# Fitting a nanobody to a bacterial NifU domain

A protein surface that mixes oily side chains, positive charges and exposed backbone sets a binder conflicting tasks. Covering the oily parts pushes water away, yet any polar group that loses its water needs a new partner. The site considered here, on the bacterial NIF system FeS cluster assembly NifU N-terminal domain-containing protein, spreads this mixture over helices, strands and loops.

Target sequence: MFSEAVLDHFRNPRNAGELPGATATVEVSNPVCGDILKLAARIVDARIAEVRFLCRGCTTSIACASVLTERLTGRTPAEARSITAESLSEALGQLPGATFHGAQLAADAAHALLQRLDSNNR

The binder is a 117-residue nanobody, whose framework carries the binding loops CDR1, CDR2 and CDR3.

Starting sequence: QWQLVESGGGLVQAGGSLRLSCTASGFTYEILVMGWYRQTAGNEREWVAFIDDAGEIEYADSVKGRFTISRDNAKNTVYLQMNSLKPEDTAVYYCAAMEAWVNRWSWGQGTPVTVSS

Predicted starting complex, target first:
Amino acid sequence: MFSEAVLDHFRNPRNAGELPGATATVEVSNPVCGDILKLAARIVDARIAEVRFLCRGCTTSIACASVLTERLTGRTPAEARSITAESLSEALGQLPGATFHGAQLAADAAHALLQRLDSNNR
Amino acid sequence: QWQLVESGGGLVQAGGSLRLSCTASGFTYEILVMGWYRQTAGNEREWVAFIDDAGEIEYADSVKGRFTISRDNAKNTVYLQMNSLKPEDTAVYYCAAMEAWVNRWSWGQGTPVTVSS
């Protein structure tokens, strides 16, 4: 049984779609279950101004991607480093262990994005 | 070019049963989730049930124990077995699908169900 937060983010995914002109785009996958998450961001004035996701995954992975994009928007890359799989799970009402992989995938996407943004600055 | 085609609606007496079906065709990518929403006159669309491609199922509390959702992934078809129907179940029932890599809901045209007392 899914939490109300999971159902909200699943029924109404936030920021799904392509992001033309993205500053960085990354893709992460879970090879065990086959879930794939693409994450794209635009940086303006050293802040994450816009984020979009595209996902091939389960209900929980879609919900995790949705809440992740809300948590990223408006933050600096430094602030966004605090996002963890545990923090995303808490935002979704504490994911059961069987579904926690969705939060890990989303956290991996966030960290990959931040690494890409560091490389582009160099 | 995508379509969601519902069938099985109609008029039934309270306590009766109906089986709805919906077939998805013309989508570019796989269908991750299929389900059913319903709408009564003057109300917002109400979620009924969904089933994902791994077989995870969720029901609205108002239909648990009476409705059963199932899916044939090979046919891209979702079914809703509706038993012990009540007048409160009267609504237009909409098939819904979420496509991979799109991650937004697509809706069918709806099939009316009327449960008479």

All structures and binding changes here are computed predictions, not laboratory measurements. Residues are numbered sequentially along each chain, not by an antibody convention. Each replacement is made in the working design, meaning the best binder so far.

Design 1. With valine in place of Phe50 in CDR2, predicted binding is weaker than for the starting design, which is retained. The phenyl ring lies against Leu7 and Phe10 on a target helix, whereas valine only grazes the target's Phe2. Elsewhere, binder Lys64 meets target Met1, and binder Arg104 loses a hydrogen bond. Valine is hydrophobic too, but probably cannot cover the helix as a ring does.

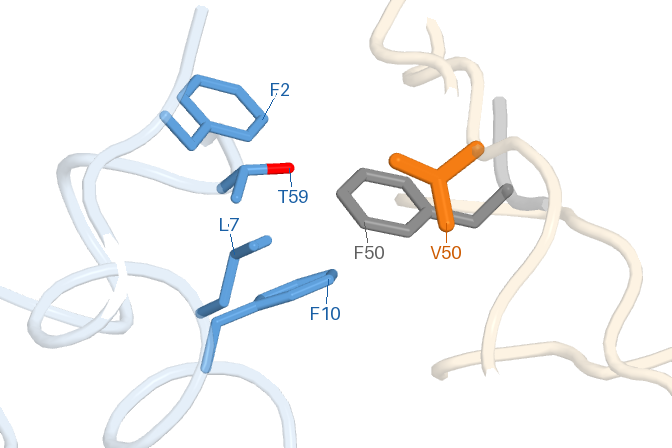
Valine (orange) in place of Phe50 (gray), with target Phe2, Leu7, Phe10 and Thr59 in blue. Each close-up shows one of several predicted models, with close polar atoms joined by dashes; the text follows the consensus of the predictions, so the two can differ.

Design 2. With valine in place of Trp101 in CDR3, the binder is predicted to bind far more weakly, so tryptophan stays. It rests on a patch of target strands formed by Ile36, Lys38, Leu54, Cys55 and Arg56, and makes a backbone-to-backbone hydrogen bond with that cysteine. The valine variant cannot be placed reliably on the target, which suggests that this position anchors the complex.

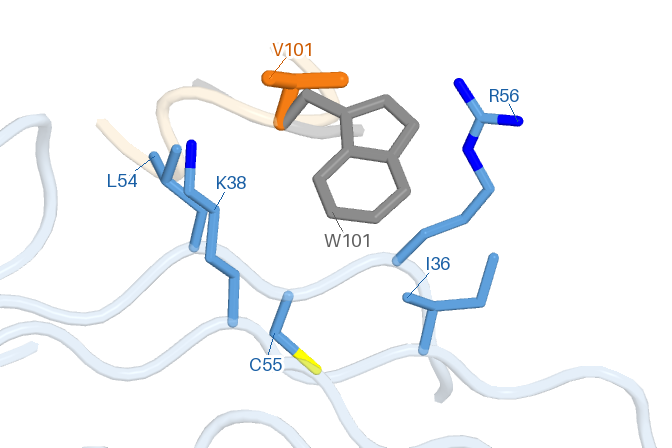
Valine in place of Trp101, beside target Ile36, Lys38 and Leu54 to Arg56.

Design 3. Predicted affinity increases greatly with phenylalanine in place of Trp101, and this becomes the working design. Phenylalanine touches the same target residues and keeps the backbone hydrogen bond, while binder Met98 loses contact with target Phe10. These contacts do not explain the gain, though the smaller ring may sit more comfortably on the strands.

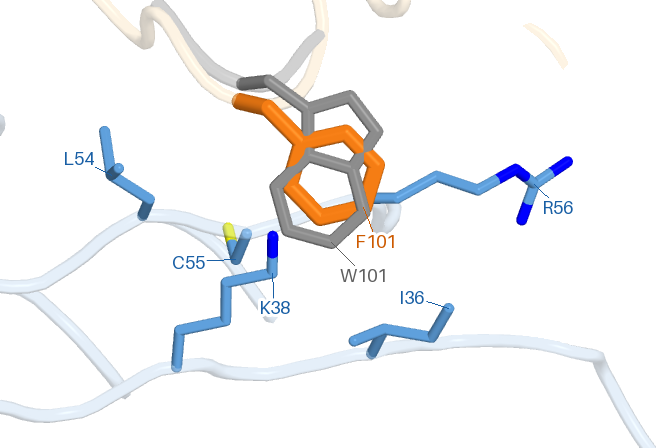
Phenylalanine in place of Trp101, beside target Ile36, Lys38 and Leu54 to Arg56.

Design 4. Leucine in place of Phe50 is predicted to destabilize binding and is set aside. In the working design the ring meets target Phe10, but leucine leans on target Arg11 instead. Taken with the valine result, this suggests that the helix favors a flat aromatic partner over a branched aliphatic one.

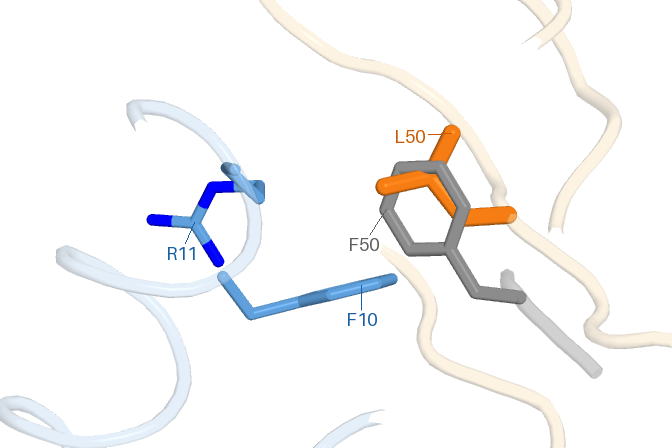
Leucine in place of Phe50, with target Phe10 and Arg11.

Design 5. With glutamate in place of Arg104 in CDR3, modelled binding is about the same as for the working design, which keeps arginine. Arginine only brushes Ala16 and Gly17 in a target loop, and glutamate brushes that alanine. Such slight contact may be why reversing the charge matters so little.

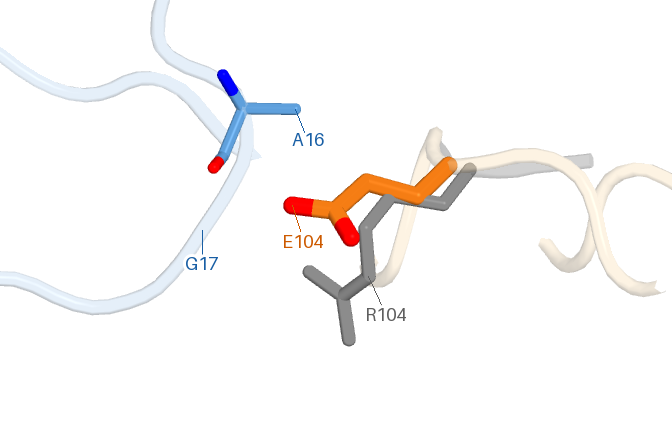
Glutamate in place of Arg104, near target Ala16 and Gly17.

Design 6. Given methionine in place of Phe101 and phenylalanine in place of Asn103, the binder is expected to bind far more weakly, and neither is kept. Asn103, in CDR3, normally lies against target Phe53 and Cys55 and hydrogen bonds to the cysteine's backbone. The variant has no dependable modelled arrangement. Both replacements alter the grip on the same strand, so the loss cannot be assigned to either alone.

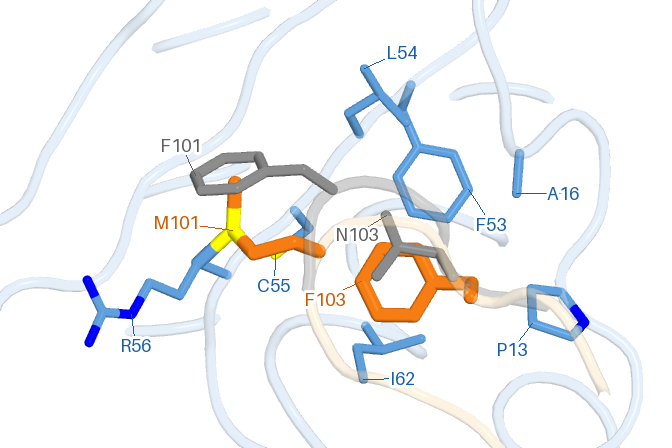
Methionine in place of Phe101 and phenylalanine in place of Asn103, with target residues including Phe53 to Arg56.

Design 7. Predicted affinity increases with histidine in place of Asp53 and aspartate in place of Glu58, and both CDR2 replacements are carried forward. Histidine trades a salt bridge to target Arg56 for a hydrogen bond and settles against target Gly57 and Cys58. The shorter acid at binder position 58 still touches target Phe2 and Leu7, but exchanges a hydrogen bond to the Phe2 backbone for a salt bridge with target Arg11. Binder Phe50 also gains contact with target Phe2, Leu7 and Thr59, while binder Glu30 stops packing against Arg56. Either replacement, or both, could account for the improvement.

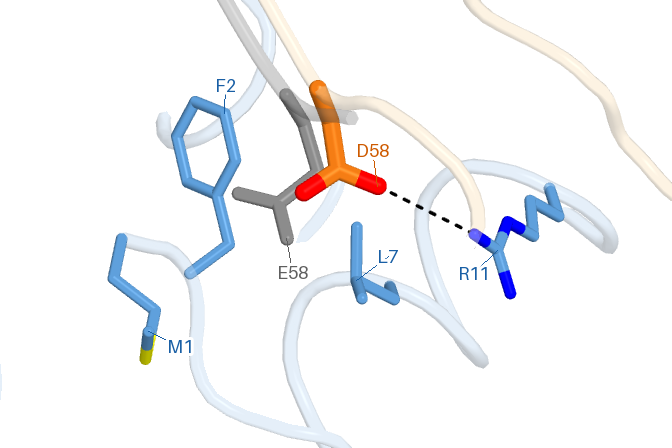
Aspartate in place of Glu58, with target Met1, Phe2, Leu7 and Arg11.

Design 8. Glutamate in place of Arg104, now in the new working design, is predicted to be neutral for binding and is not adopted. Here arginine donates a hydrogen bond to the backbone of target Ala16, which glutamate merely skims. The bond seems worth little, perhaps because water can substitute for it.

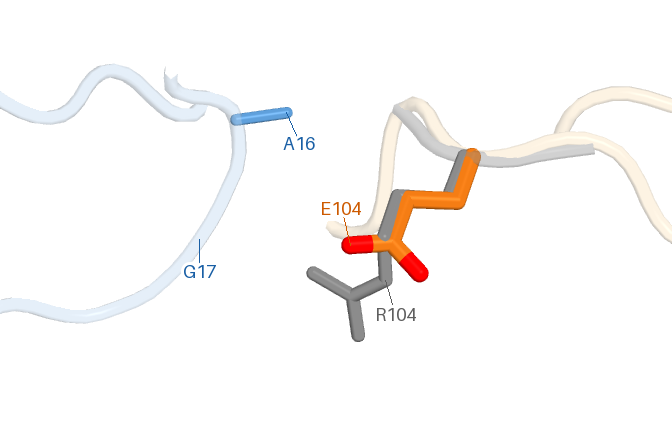
Glutamate in place of Arg104, alongside target Ala16 and Gly17.

Design 9. With glycine in place of Ala100 in CDR3, computed binding is far weaker than for the working design, so alanine stays. Alanine rests against target Arg56, whereas the glycine variant yields no trustworthy complex. Glycine both removes a methyl group and frees the backbone, so it may loosen the loop that presents Phe101.

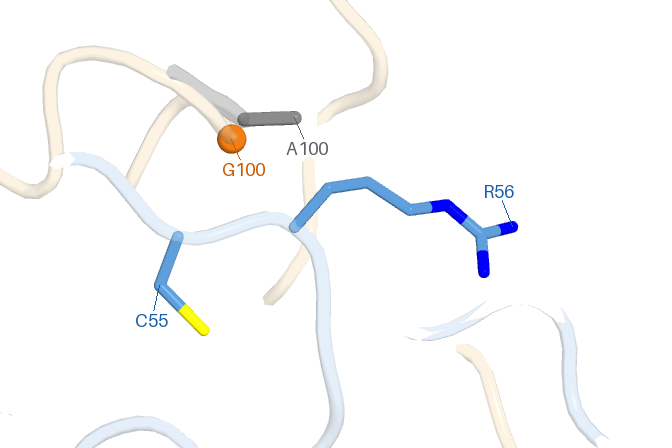
Glycine in place of Ala100, with target Cys55 and Arg56.

Design 10. With serine in place of Arg104, the binder is predicted to bind about as strongly as before, and the working design stands. The short serine gives up the hydrogen bond to target Ala16 and finds no lasting contact of its own. This strengthens the inference that the side chain here contributes little.

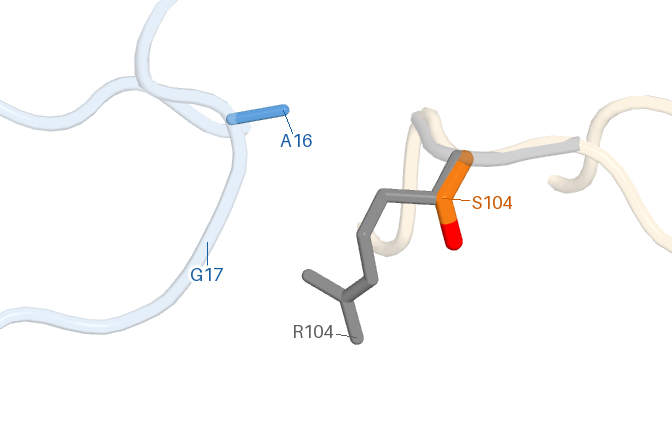
Serine in place of Arg104, near target Ala16 and Gly17.

Design 11. Expected affinity decreases sharply with serine in place of Phe101, and the replacement is dropped. Broad contact with the target strands shrinks to a glancing touch on Leu54, and the hydrogen bond to target Cys55 disappears. Serine has the backbone atoms needed for that bond, so the ring probably helps hold them in position.

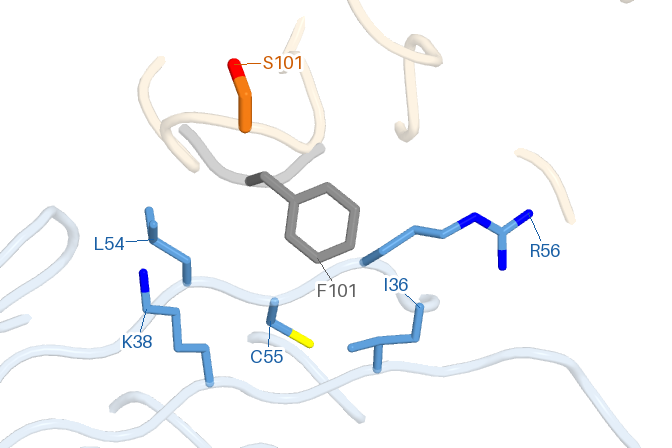
Serine in place of Phe101, beside target Ile36, Lys38 and Leu54 to Arg56.

Design 12. Tryptophan in place of Phe101 is predicted to destabilize binding, so phenylalanine remains. Both rings again reach the same target residues and support the backbone bond to Cys55. The contacts offer no explanation, but the preference for the smaller ring persists with the altered CDR2.

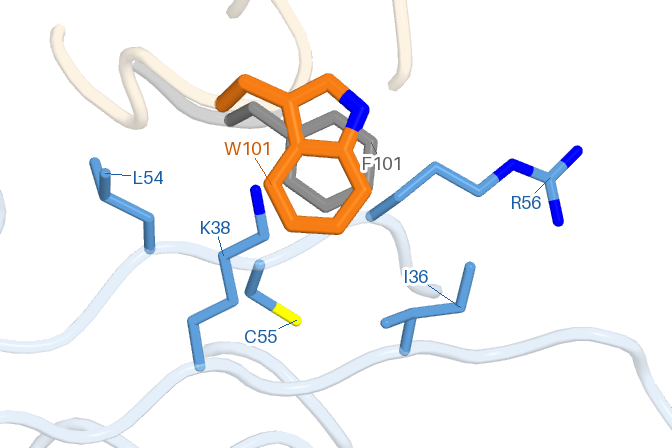
Tryptophan in place of Phe101, beside target Ile36, Lys38 and Leu54 to Arg56.

Design 13. With alanine in place of Val33 in CDR1, predicted binding is stronger than for the working design, and alanine is carried forward. Either residue touches target Phe10. With alanine, however, binder Met98 regains contact with Phe10, and binder Trp105 gains a hydrogen bond to its backbone. Trimming one side chain may let its neighbours close around the helix.

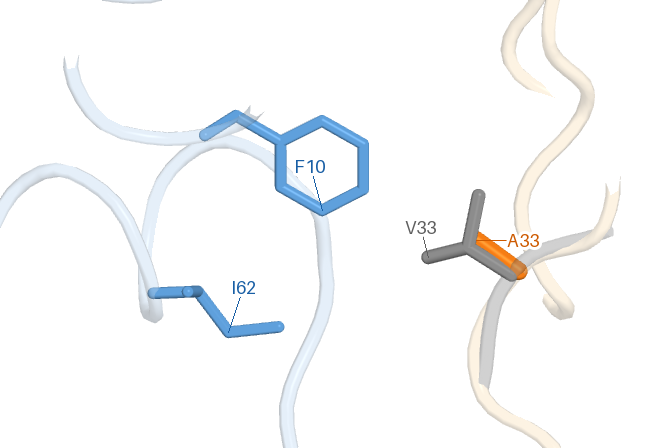
Alanine in place of Val33, with target Phe10 and Ile62.

Design 14. Given isoleucine in place of Met98 in CDR3, the binder is expected to bind about as strongly as before, and methionine stays. Isoleucine keeps the contact with target Phe10 but not Ile62, and binder Trp105 loses its hydrogen bond to the backbone of target Arg11. Hydrophobic cover for Phe10 may be enough here.

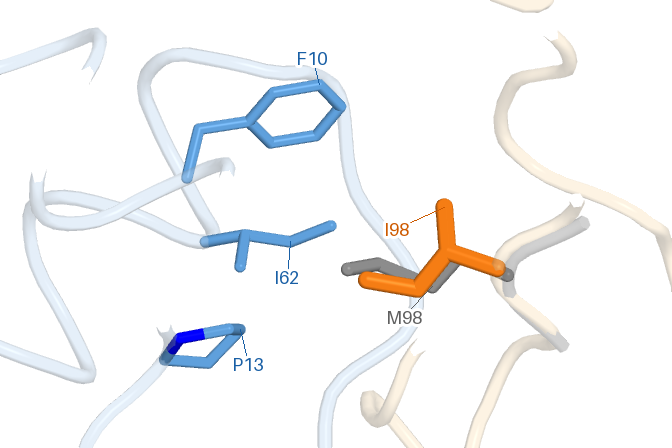
Isoleucine in place of Met98, with target Phe10, Pro13 and Ile62.

Design 15. Computed affinity decreases greatly with tyrosine in place of Asn103, so asparagine is retained. Tyrosine still bonds to the backbone of target Cys55, but leaves the target's Phe53 for Ala16, Leu54 and Ile62. Meanwhile binder His53, Met98 and Phe101 lose touch with target Cys58, Ile62 and Ile36, respectively. The bulky ring appears to make its contacts at the expense of the wider fit.

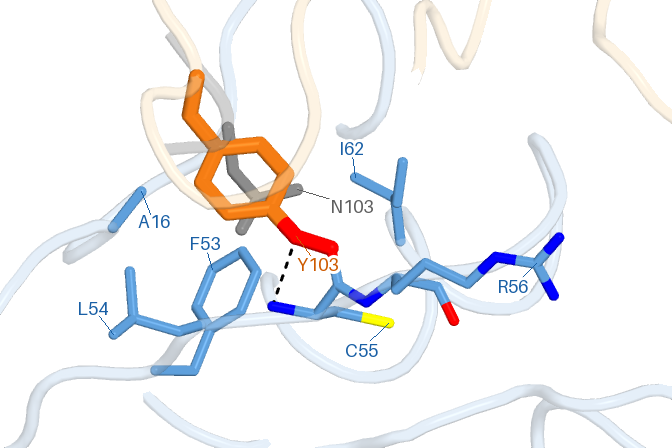
Tyrosine in place of Asn103, with target Ala16, Phe53 to Arg56, and Ile62.

Design 16. Leucine in place of Ala100, together with alanine in place of Phe101, is predicted to destabilize binding, and neither is kept. Leucine maintains contact with target Arg56, but alanine only grazes target Leu54 and loses the backbone bond. Contacts shift elsewhere too, with target Cys58 passing from binder His53 to Asp52. The missing ring is a plausible cause, although leucine's own effect is not isolated.

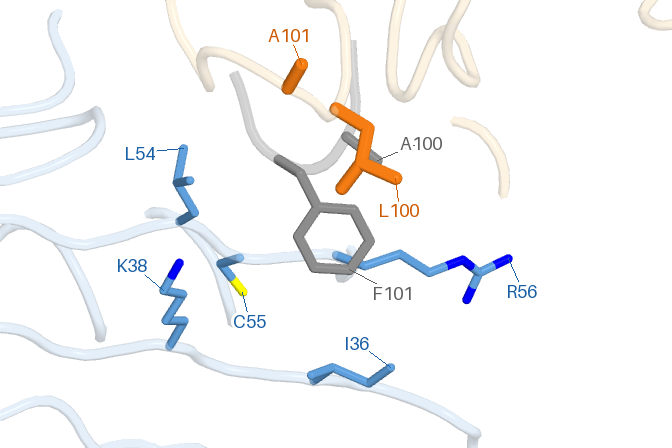
Leucine in place of Ala100 and alanine in place of Phe101, beside target Ile36, Lys38 and Leu54 to Arg56.

Design 17. With tyrosine in place of Asp58, modelled binding is about the same as for the working design, which keeps aspartate. Tyrosine still lies against target Phe2 and Leu7, and offers target Arg11 a hydrogen bond instead of a salt bridge. A negative charge therefore seems optional here.

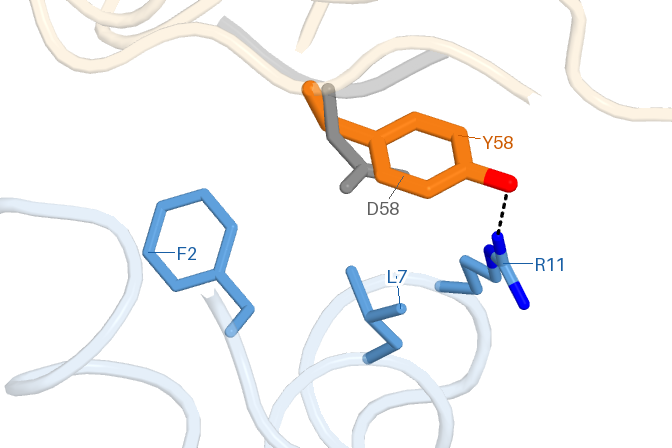
Tyrosine in place of Asp58, with target Phe2, Leu7 and Arg11.

Design 18. With leucine in place of Ile57 in CDR2, the binder is predicted to bind about as strongly as before, and isoleucine stays. Both isomers scarcely reach target Phe2, although binder Asp58 loses its contact with that residue. Moving a branch point at the fringe of the interface apparently matters little.

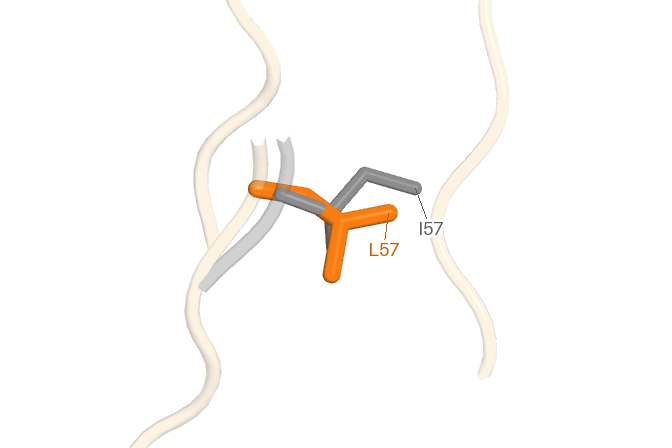
Leucine in place of Ile57, with no target residue close enough to be drawn.

The best overall is design 13, which is predicted to bind far more strongly than the start and has a confidently modelled interface. It carries alanine in place of Val33, histidine in place of Asp53, aspartate in place of Glu58 and phenylalanine in place of Trp101.

Final sequence: QWQLVESGGGLVQAGGSLRLSCTASGFTYEILAMGWYRQTAGNEREWVAFIDHAGEIDYADSVKGRFTISRDNAKNTVYLQMNSLKPEDTAVYYCAAMEAFVNRWSWGQGTPVTVSS

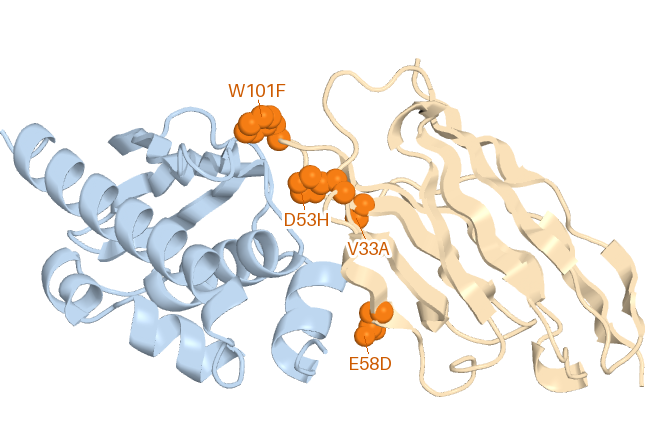
The whole final complex, with the target in pale blue, the binder in pale orange and side chains that differ from the start as orange spheres.

Against the target's strands, the predictions favor an aromatic ring at binder position 101, phenylalanine above tryptophan, with the backbone paired to target Cys55. They favor keeping alanine at 100 against target Arg56, and the compact, polar asparagine at 103 bonded to the same strand.

Around the target's Phe10, they favor a phenyl ring at binder position 50, a small side chain at 33 and a hydrophobic one at 98. Binder Trp47 and Trp105 also contact this helix, though their importance is untested. In CDR2, histidine at 53 and aspartate at 58 are favored as a pair, offering polar partners to the target's arginines, and tyrosine serves about equally at 58. Position 104 tolerates either charge or none, and 57 accepts leucine as readily as isoleucine. The choices to avoid, according to the predictions, are a branched aliphatic residue at 50, glycine at 100, loss of the ring at 101 and a bulky aromatic at 103.